# Reading a nanobody interface with a CRISPR-associated protein

The target is a CRISPR-associated protein from Eubacteriales.

Target sequence: MMKKPFINFTNHSSDKWGSRQREEAEKYGEIMDIPFPAVSALAKEKEIQDMAEKYIERIVRSDPAAVLCQGEFCLAYQVILGLRKRGIVVLAACSERYVEEIGDKREVRFIFEQFRSYL

Starting nanobody, numbered sequentially along the chain: QVQLQESGGGLVQPGGSLRLSCAASGFTFSTARMYWVRQAPGEGREWVSVISPVVGDKYYADSVKGRFTIARDNVKNTLYLLMDSLKSDDTAVYYCAAWIPPVPGGPGTEHWGQGTQVTVSS

Backbone model:
């Protein structure tokens, strides 16, 4: 019918991704960033529910092919549940930790490996 | 192979009603996002209504809200569109469409029926 976006619902904007991660996301659809909000440690459960409902509505209305969702655990969990209940594929970005020695310095890098479904 | 077959179109007077049906086969109907889309003569395609799988949330274009009802029957693998208070502006070919969600190793796929003509005329 229409182009369905790949929704990036994380606090890491897609313009900062490595090419492999971008290419994998583009297999699903055109990437659309919806920044994952900051969640106050003082937020109550009702506030989390209200935030989740707002973002679920917004994401569902975009008619997505898939949704990458990572962020504050309580909000993310509610959003993942709501999207999964609606038959939407929800993913996490999986990266491998790599340590590289350069001269006397030790560098830690994370290399994207795959998207994995929350099932 | 995915098949979608619309039926129930026809000629109706303004203010009348029709029920469109879409028989589906060749995929797991209950997991698909299902759509009605219409195309008037000389116009582009206009989405009309969407029903999500599982929880069955229903969405409507503003132009049909309150007059049209989308429904699915996962036992009979059939999608419906109940059309009430029909207007001449509703004259179009109505298509049934399915979005079959991604599986590991493969993208989601979009499938369309052949369409059924609805004509609203005095």
């Amino acid at each position: 019918m229409m182009k369905k976006p790949f929704i990036n619902f994380t606090n890491h904007s897609s313009d900062k991704w490595g090419s492999r991660q971008r290419e994998e996301a583009e297999k699903y659809g055109e990437i659309m960033d919806i920044p994952f909000p900051a969640v106050s440690a003082l937020a109550k459960e009702k506030e989390i529910q209200d935030m989740a409902e707002k973002y679920i509505e917004r994401i569902v209305r975009s008619d997505p092919a898939a949704v990458l969702c990572q962020g504050e655990f309580c909000l993310a969990y509610q959003v993942i549940l709501g999207l999964r209940k609606r038959g939407i594929v929800v993913l996490a970005a999986c990266s491998e930790r790599y340590v590289e020695e350069i001269g006397d310095k030790r560098e830690v890098r994370f290399i994207f490996e795959q998207f994995r479904s929350y099932l | 192979q995915v098949q979608l077959q619309e039926s129930g179109g026809g000629l109706v007077q303004p203010g009348g009603s029709l029920r469109l049906s879409c028989a589906a086969s060749g995929f797991t109907f209950s997991t698909a996002r299902m759509y009605w889309v219409r195309q008037a003569p000389g116009e582009g395609r206009e989405w009309v209504s969407v029903i999500s799988p599982v929880v069955g949330d229903k969405y409507y274009a503003d132009s049909v809200k309150g007059r049209f009802t989308i429904a699915r029957d996962n036992v009979k693998n059939t999608l419906y569109l109940l059309m009430d208070s029909l207007k001449s502006d509703d004259t179009a070919v109505y298509y049934c469409a399915a979005w079959i969600p991604p599986v590991p190793g493969g993208p989601g796929t979009e499938h369309w029926g052949q369409g059924t003509q609805v004509t609203v005329s005095s």

Every structure and outcome here is computed, so each verdict rests on a prediction and none on a measurement.

## The CDR3 loop

Does P102→W, in the binder's CDR3, reduce affinity for the target? Yes, it is predicted to. Neither this variant nor the starting design can be placed reliably on the target, so there are no trustworthy contacts to explain the difference. The starting design remains the current lead.

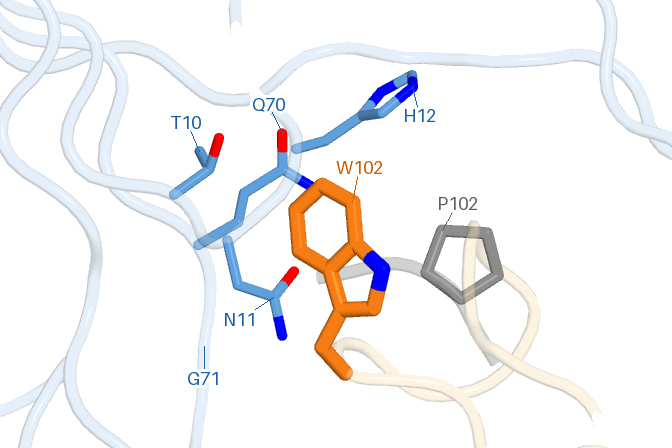
P102→W near target T10, N11, H12, Q70 and G71, with the old binder laid onto the new pose, the old side chain gray, the new one orange and target residues blue. These views use one predicted model apiece and draw its polar contacts as dashes; the text counts only contacts that most of the models share.

Is the neighbouring P101→I variant likely to gain or lose affinity? It is predicted to gain a great deal. The binder now takes up a well-defined position, with its I101 resting against target V89. Isoleucine offers a branched, nonpolar surface that suits valine, and removing proline may also free the loop's backbone to fit. This variant becomes the current lead.

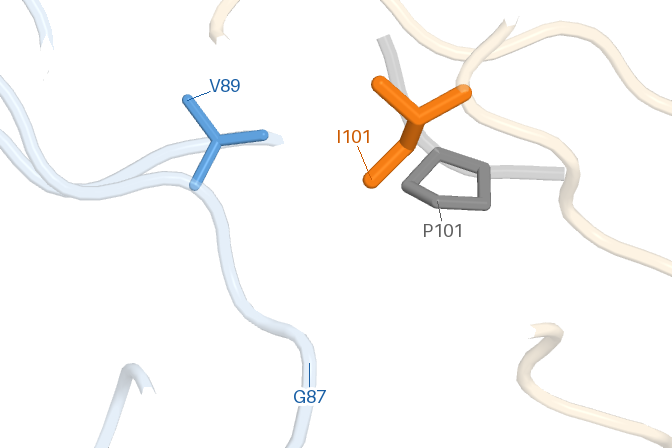
P101→I beside target G87 and V89.

## CDR2 and CDR1 beside the target's charges

Does S52→A in CDR2 cost us anything? No, predicted binding holds. Serine only grazes target R86, and alanine does the same, which suggests that the hydroxyl contributes little. Binder R33 loses its hydrogen bond to the backbone of target P64, and binder W112 leaves target M2, without evident penalty. The current lead keeps serine.

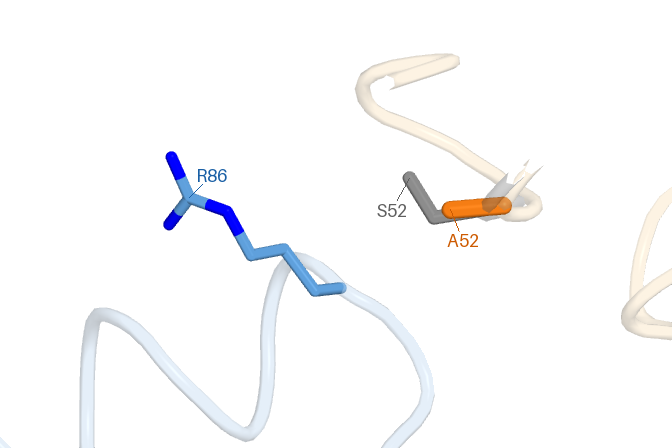
S52→A beside target R86.

Say we put Y35→R into CDR1: gain, loss or no real change? A predicted loss. Tyrosine lies against target M2 and D63 and hydrogen-bonds to target K4 and D63. Arginine makes a salt bridge with D63, but brings its positive charge close to that of K4. Binder E110 trades a hydrogen bond to the backbone of target M2 for a salt bridge with K4, and binder W112 loses M2. The new charge pairs apparently cannot repay the repulsion and lost packing, so tyrosine stays.

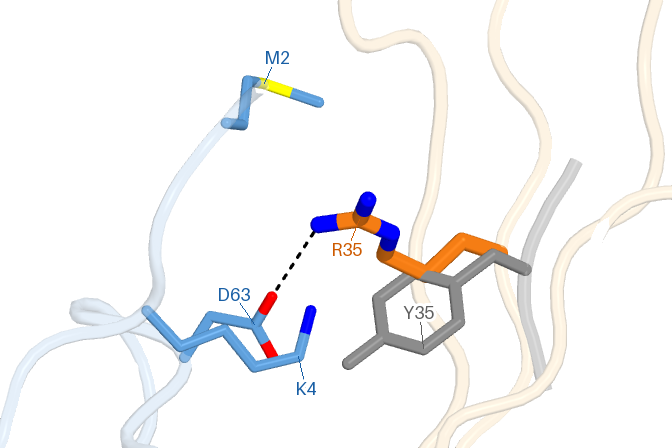
Y35→R among target M2, K4 and D63.

## Around target Y28 and V89

What does G106→F in CDR3 do to binding? It weakens it sharply in the prediction. Glycine just brushes target Y28 and V89, whereas with phenylalanine the binder has no dependable placement at all. A large ring may not fit here, or the loop may need a shape that phenylalanine resists. The replacement is dropped.

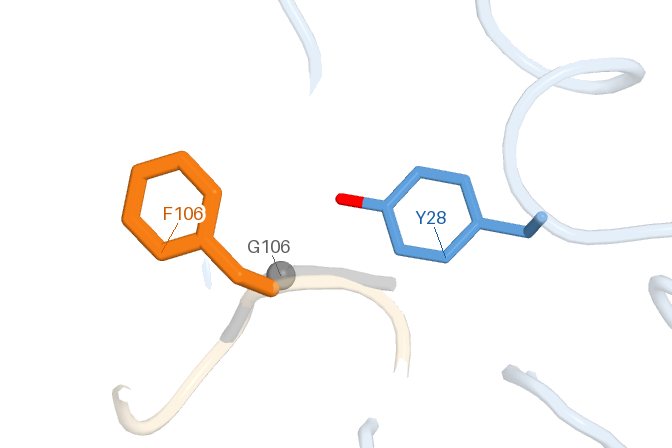
G106→F beside target Y28.

If I101→Q were made, would you call the result a stronger or weaker binder? Weaker, as modelled. Glutamine still lies against target V89, but binder R33 loses its hydrogen bond to the backbone of target P64. Two side chains can touch the same partner without suiting it equally, and a polar amide is probably a poorer match for valine than a hydrocarbon is. Isoleucine stays.

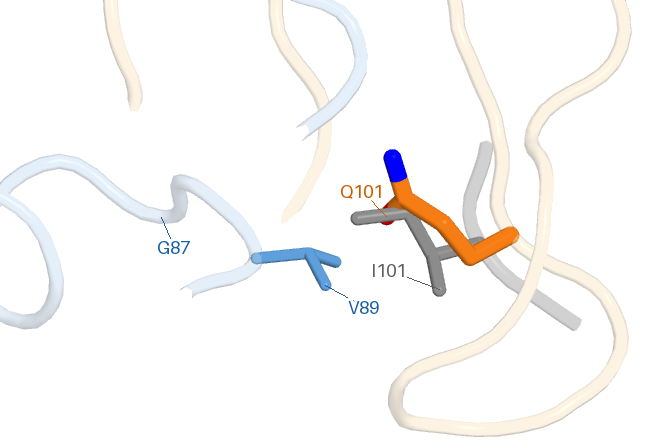
I101→Q beside target G87 and V89.

Do P53→L in CDR2 and I101→L in CDR3, made together, reduce affinity? Yes, the predicted drop is large. In the current lead, P53 sits against target R86 and I101 against target V89, while the variant finds no reliable pose. Lost loop rigidity or altered side-chain branching could be responsible, but the pair cannot tell us which. Neither is kept.

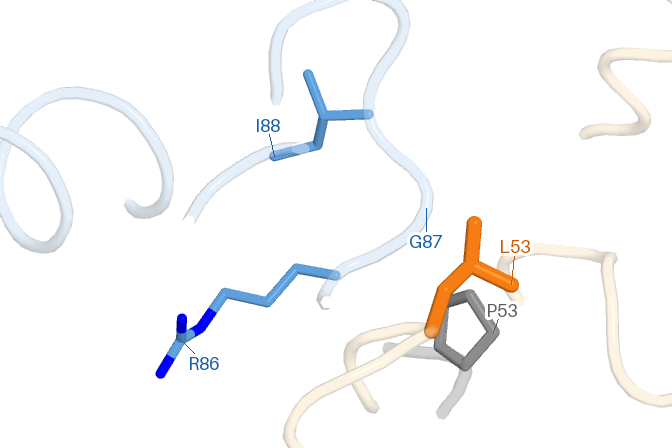
P53→L near target R86, G87 and I88, with the variant laid onto the earlier design's pose.

## Along CDR1 and CDR2

Would you expect the binder to gain or lose affinity with Y35→T? It is predicted to lose heavily. Threonine scarcely reaches target D63 and gives up tyrosine's packing and hydrogen bonds.

The wider interface shifts too. Binder R33 picks up target G87 and I88, and binder W47 meets target R61, but binder V55, G105 and P107 lose their respective contacts with target R86, Y28 and K27. A hydroxyl alone seems insufficient without the ring's reach and surface, and the current lead keeps Y35.

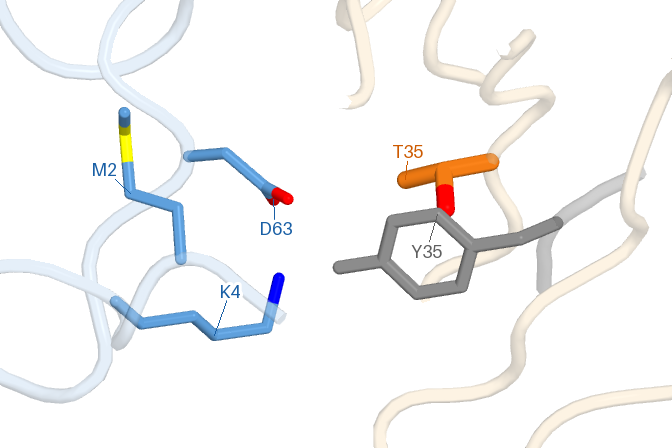
Y35→T among target M2, K4 and D63.

Does V54→G in CDR2 cost us any binding? No, predicted binding improves. Both residues make only glancing contact with target K85, and binder E110 loses its hydrogen bond to the backbone of target M2, so the contacts do not explain the gain. Glycine may allow a more comfortable turn after binder P53. The variant becomes the current lead, carrying G54 and I101.

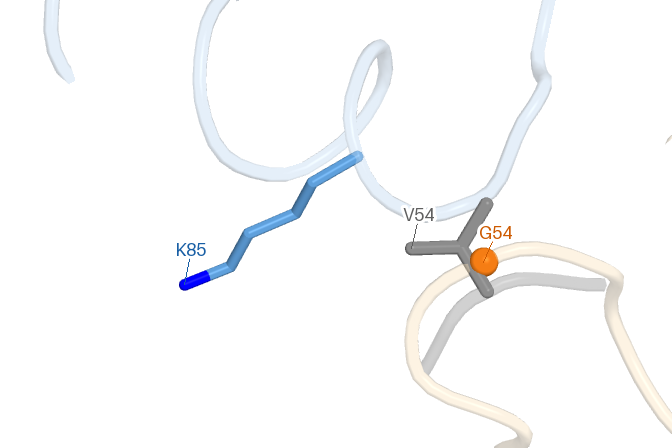
V54→G beside target K85.

Suppose we build D57→T into CDR2: gain, loss or no real change? A large computed loss. Aspartate forms a salt bridge with target R86, and with threonine the complex is no longer predicted with confidence. Threonine both removes the charge and adds a branch next to the backbone, so we cannot pin the result on charge alone. Aspartate stays.

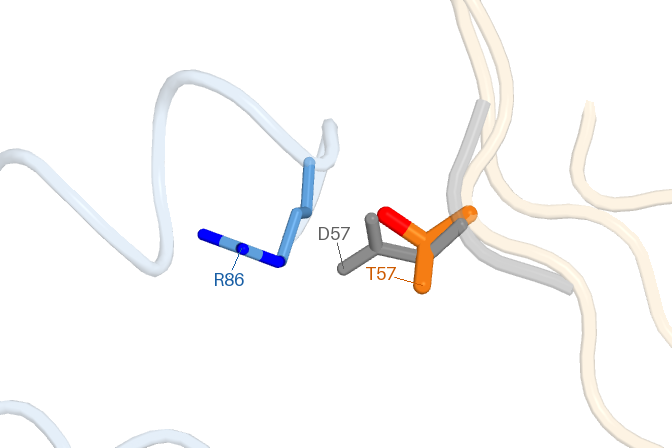
D57→T near target R86, with the variant overlaid on the earlier design's pose.

What does F29→V in CDR1 do to binding? It is expected to weaken it, although neither residue keeps a steady contact with the target. Elsewhere, binder P53 gains packing against target G87, while binder Y59 comes away from target R61. A phenylalanine here commonly supports CDR1 from within the nanobody, so shrinking it may disturb the binding surface indirectly. The current lead retains F29.

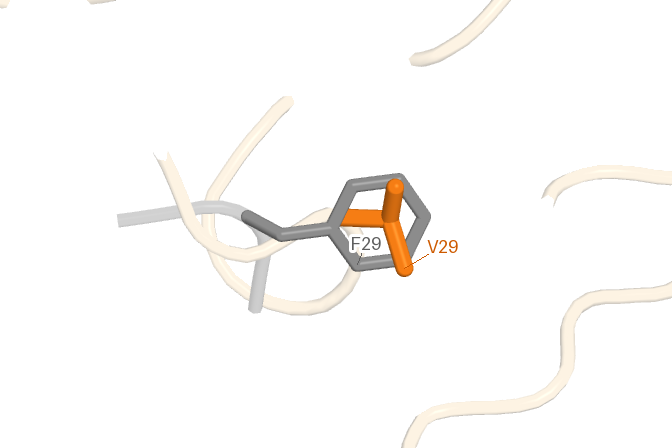
F29→V in the binder, with no target residue close enough to draw.

## CDR3 and CDR2 against the target's helices

With P107→Q in CDR3, would the binder be stronger or weaker? Much weaker, by prediction. Proline nestles against target K27 and Y28, whereas the glutamine variant has no convincing placement. Proline's ring suits an aromatic neighbour and also restrains the loop, and a flexible, polar side chain may do neither job well. Proline stays.

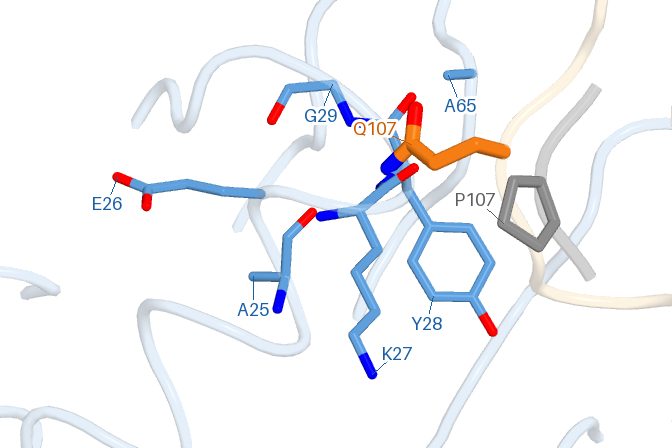
P107→Q near target K27, Y28 and A65, with the variant laid onto the earlier design's pose.

Does combining S52→Y with G106→V reduce the binder's affinity? No, it raises the predicted affinity. Where serine only skimmed target R86, tyrosine packs against target V60 and I88 and hydrogen-bonds to the backbone of V60. Valine, like the glycine before it, hardly meets target Y28 and V89. Binder E110 gains contact with target M1, and binder V55 loses target K85.

The new contacts make tyrosine the more plausible contributor, but neither replacement is tested alone, so the credit belongs to the pair. Both join the current lead.

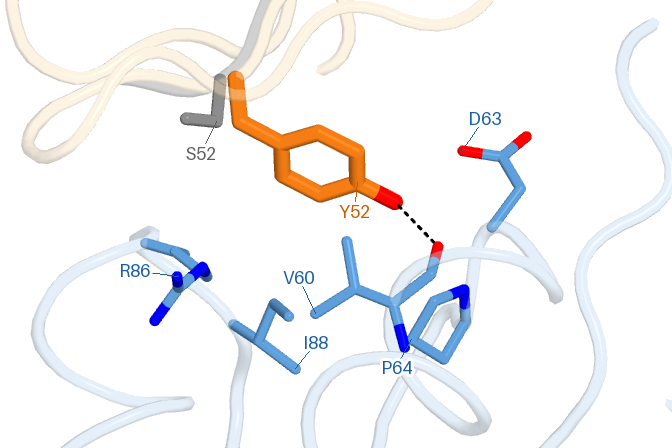
S52→Y among target V60, D63, P64, R86 and I88.

## Around target R86 and the N-terminus

Does D57→S cost the binder anything? No, modelled binding is about the same. Aspartate packs against target R86 and forms a salt bridge with it, but also sits near the negative charge of target E57. Serine avoids that repulsion and hydrogen-bonds to R86. Binder Y52 gains packing on R86 too, while binder V55 gains packing and a backbone-to-backbone hydrogen bond with target K85. These changes may balance the lost salt bridge. The current lead keeps D57, though its charge appears dispensable in this setting.

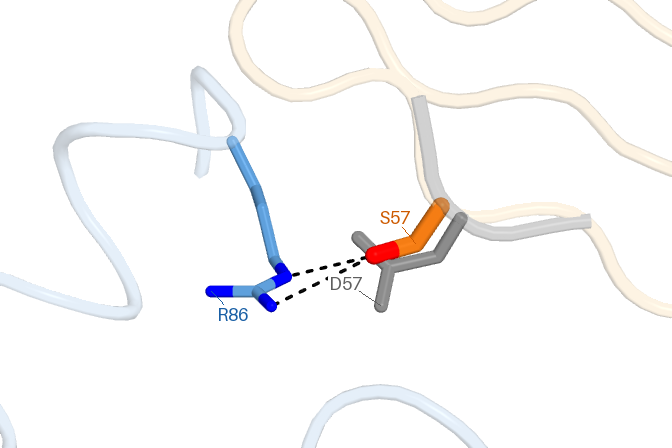
D57→S beside target R86.

Say we engineer P53→K into the binder: gain, loss or no real change? The prediction is a loss. Lysine keeps proline's contact with target R86 and adds target G87, while binder K65 ends up near the like-charged target R61. That repulsion, or the loss of proline's restraint on the loop, may outweigh the added packing. The replacement is left behind.

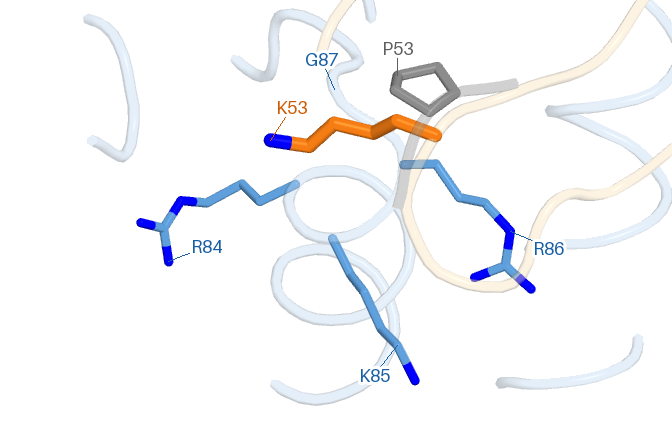
P53→K beside target R84, K85, R86 and G87.

What do the binder replacements D57→Q and P107→A do together? They weaken predicted binding. Glutamine exchanges aspartate's salt bridge for hydrogen bonds to target E57 and R86. Alanine still rests on target Y28 but lacks proline's contact with target K27. Either change could matter, and this variant alone cannot separate them. Neither is carried forward.

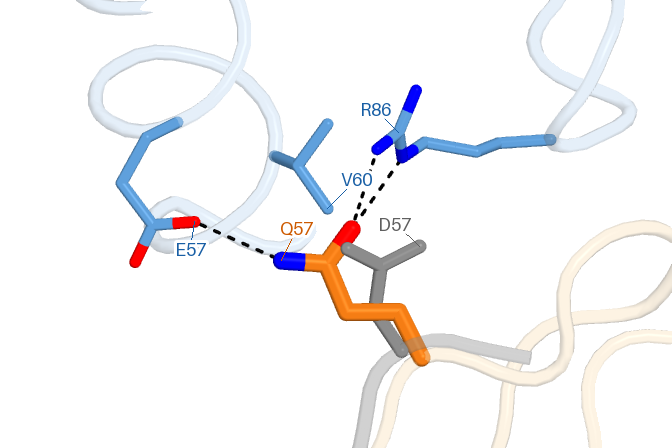
D57→Q among target E57, V60 and R86.

If D57→G in CDR2 and E110→L in CDR3 were both made, would you call the binder stronger or weaker? Far weaker, as computed. Glycine has no lasting contact with the target, so aspartate's hold on target R86 is gone. Leucine lies against target M2, where glutamate lay against target M1, and binder V55 regains target K85. Emptying position 57 is a plausible cause, but leucine may share the blame. The current lead is unchanged.

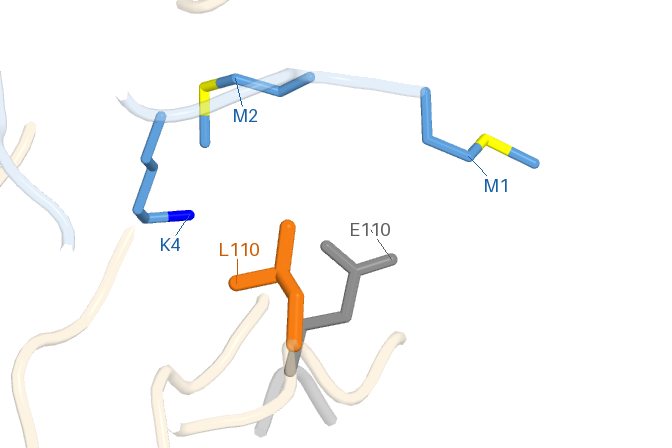
E110→L beside target M1, M2 and K4.

Is the binder likely to gain or lose affinity with D57→Q alone? It is predicted to lose. Here glutamine only brushes target E57, V60 and R86, and the salt bridge is gone, although binder Y52 gains packing on R86 and binder Y59 on E57. So glutamine can lower predicted binding without P107→A. Since neutral serine is tolerated in the same background, the trouble probably lies in glutamine's length and flexibility. Aspartate stays.

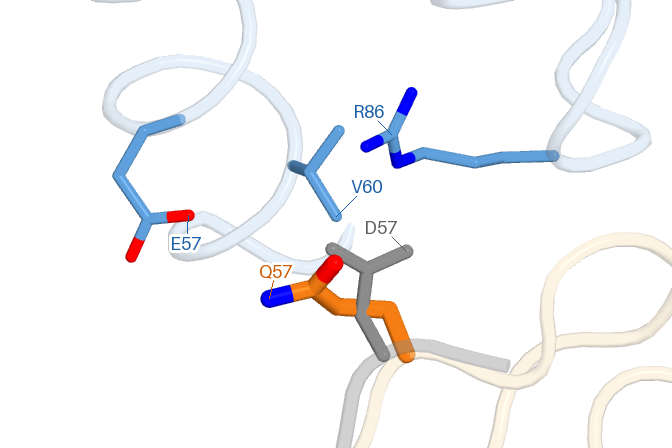
D57→Q with target E57, V60 and R86.

## The whole interface

The best design overall carries S52→Y, V54→G, P101→I and G106→V. Its interface is modelled with confidence, and it is predicted to bind far better than the start.

Final sequence: QVQLQESGGGLVQPGGSLRLSCAASGFTFSTARMYWVRQAPGEGREWVSVIYPGVGDKYYADSVKGRFTIARDNVKNTLYLLMDSLKSDDTAVYYCAAWIIPVPGVPGTEHWGQGTQVTVSS

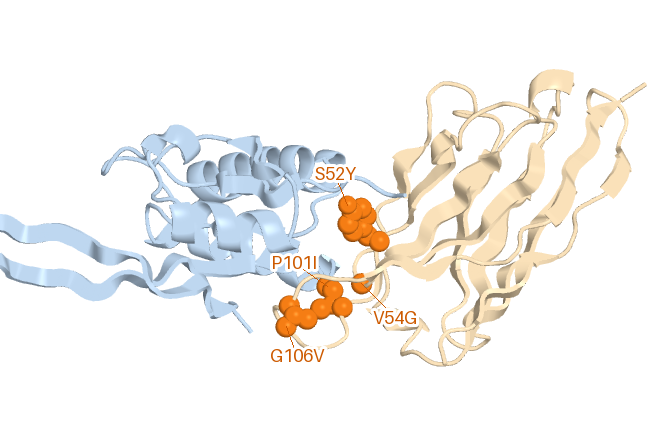
The final complex, with the target pale blue, the binder pale orange and the side chains that differ from the start shown as orange spheres.

What, then, does this target want from a binder? In CDR3, the predictions favor well-fitted nonpolar side chains: isoleucine at 101 against target V89, and proline at 107 against target K27 and Y28. Around them, the backbone of binder G105 hydrogen-bonds to target Y28, binder W99 covers target K4 and A65, and binder E110 and W112 meet the target's N-terminus.

Where the surface mixes polar and nonpolar groups, the predictions favor tyrosine, which can pack and hydrogen-bond at once. Binder Y35 does so at target M2, K4 and D63, alongside a salt bridge from binder R33 to D63. Binder Y52 does so at target V60 and I88, though its benefit is seen only together with V106. Elsewhere in CDR2, the preference is for proline at 53, glycine at 54 and a short, unbranched polar residue at 57, aspartate or serine, to engage target R86. Binder Y59 extends this patch to target E57, V60 and R61.

The predictions argue against arginine or threonine at binder position 35, lysine at 53, threonine or glutamine at 57, proline or glutamine at 101, phenylalanine at 106 and glutamine at 107. They also favor keeping binder F29, which seems to support the interface without steadily touching the target.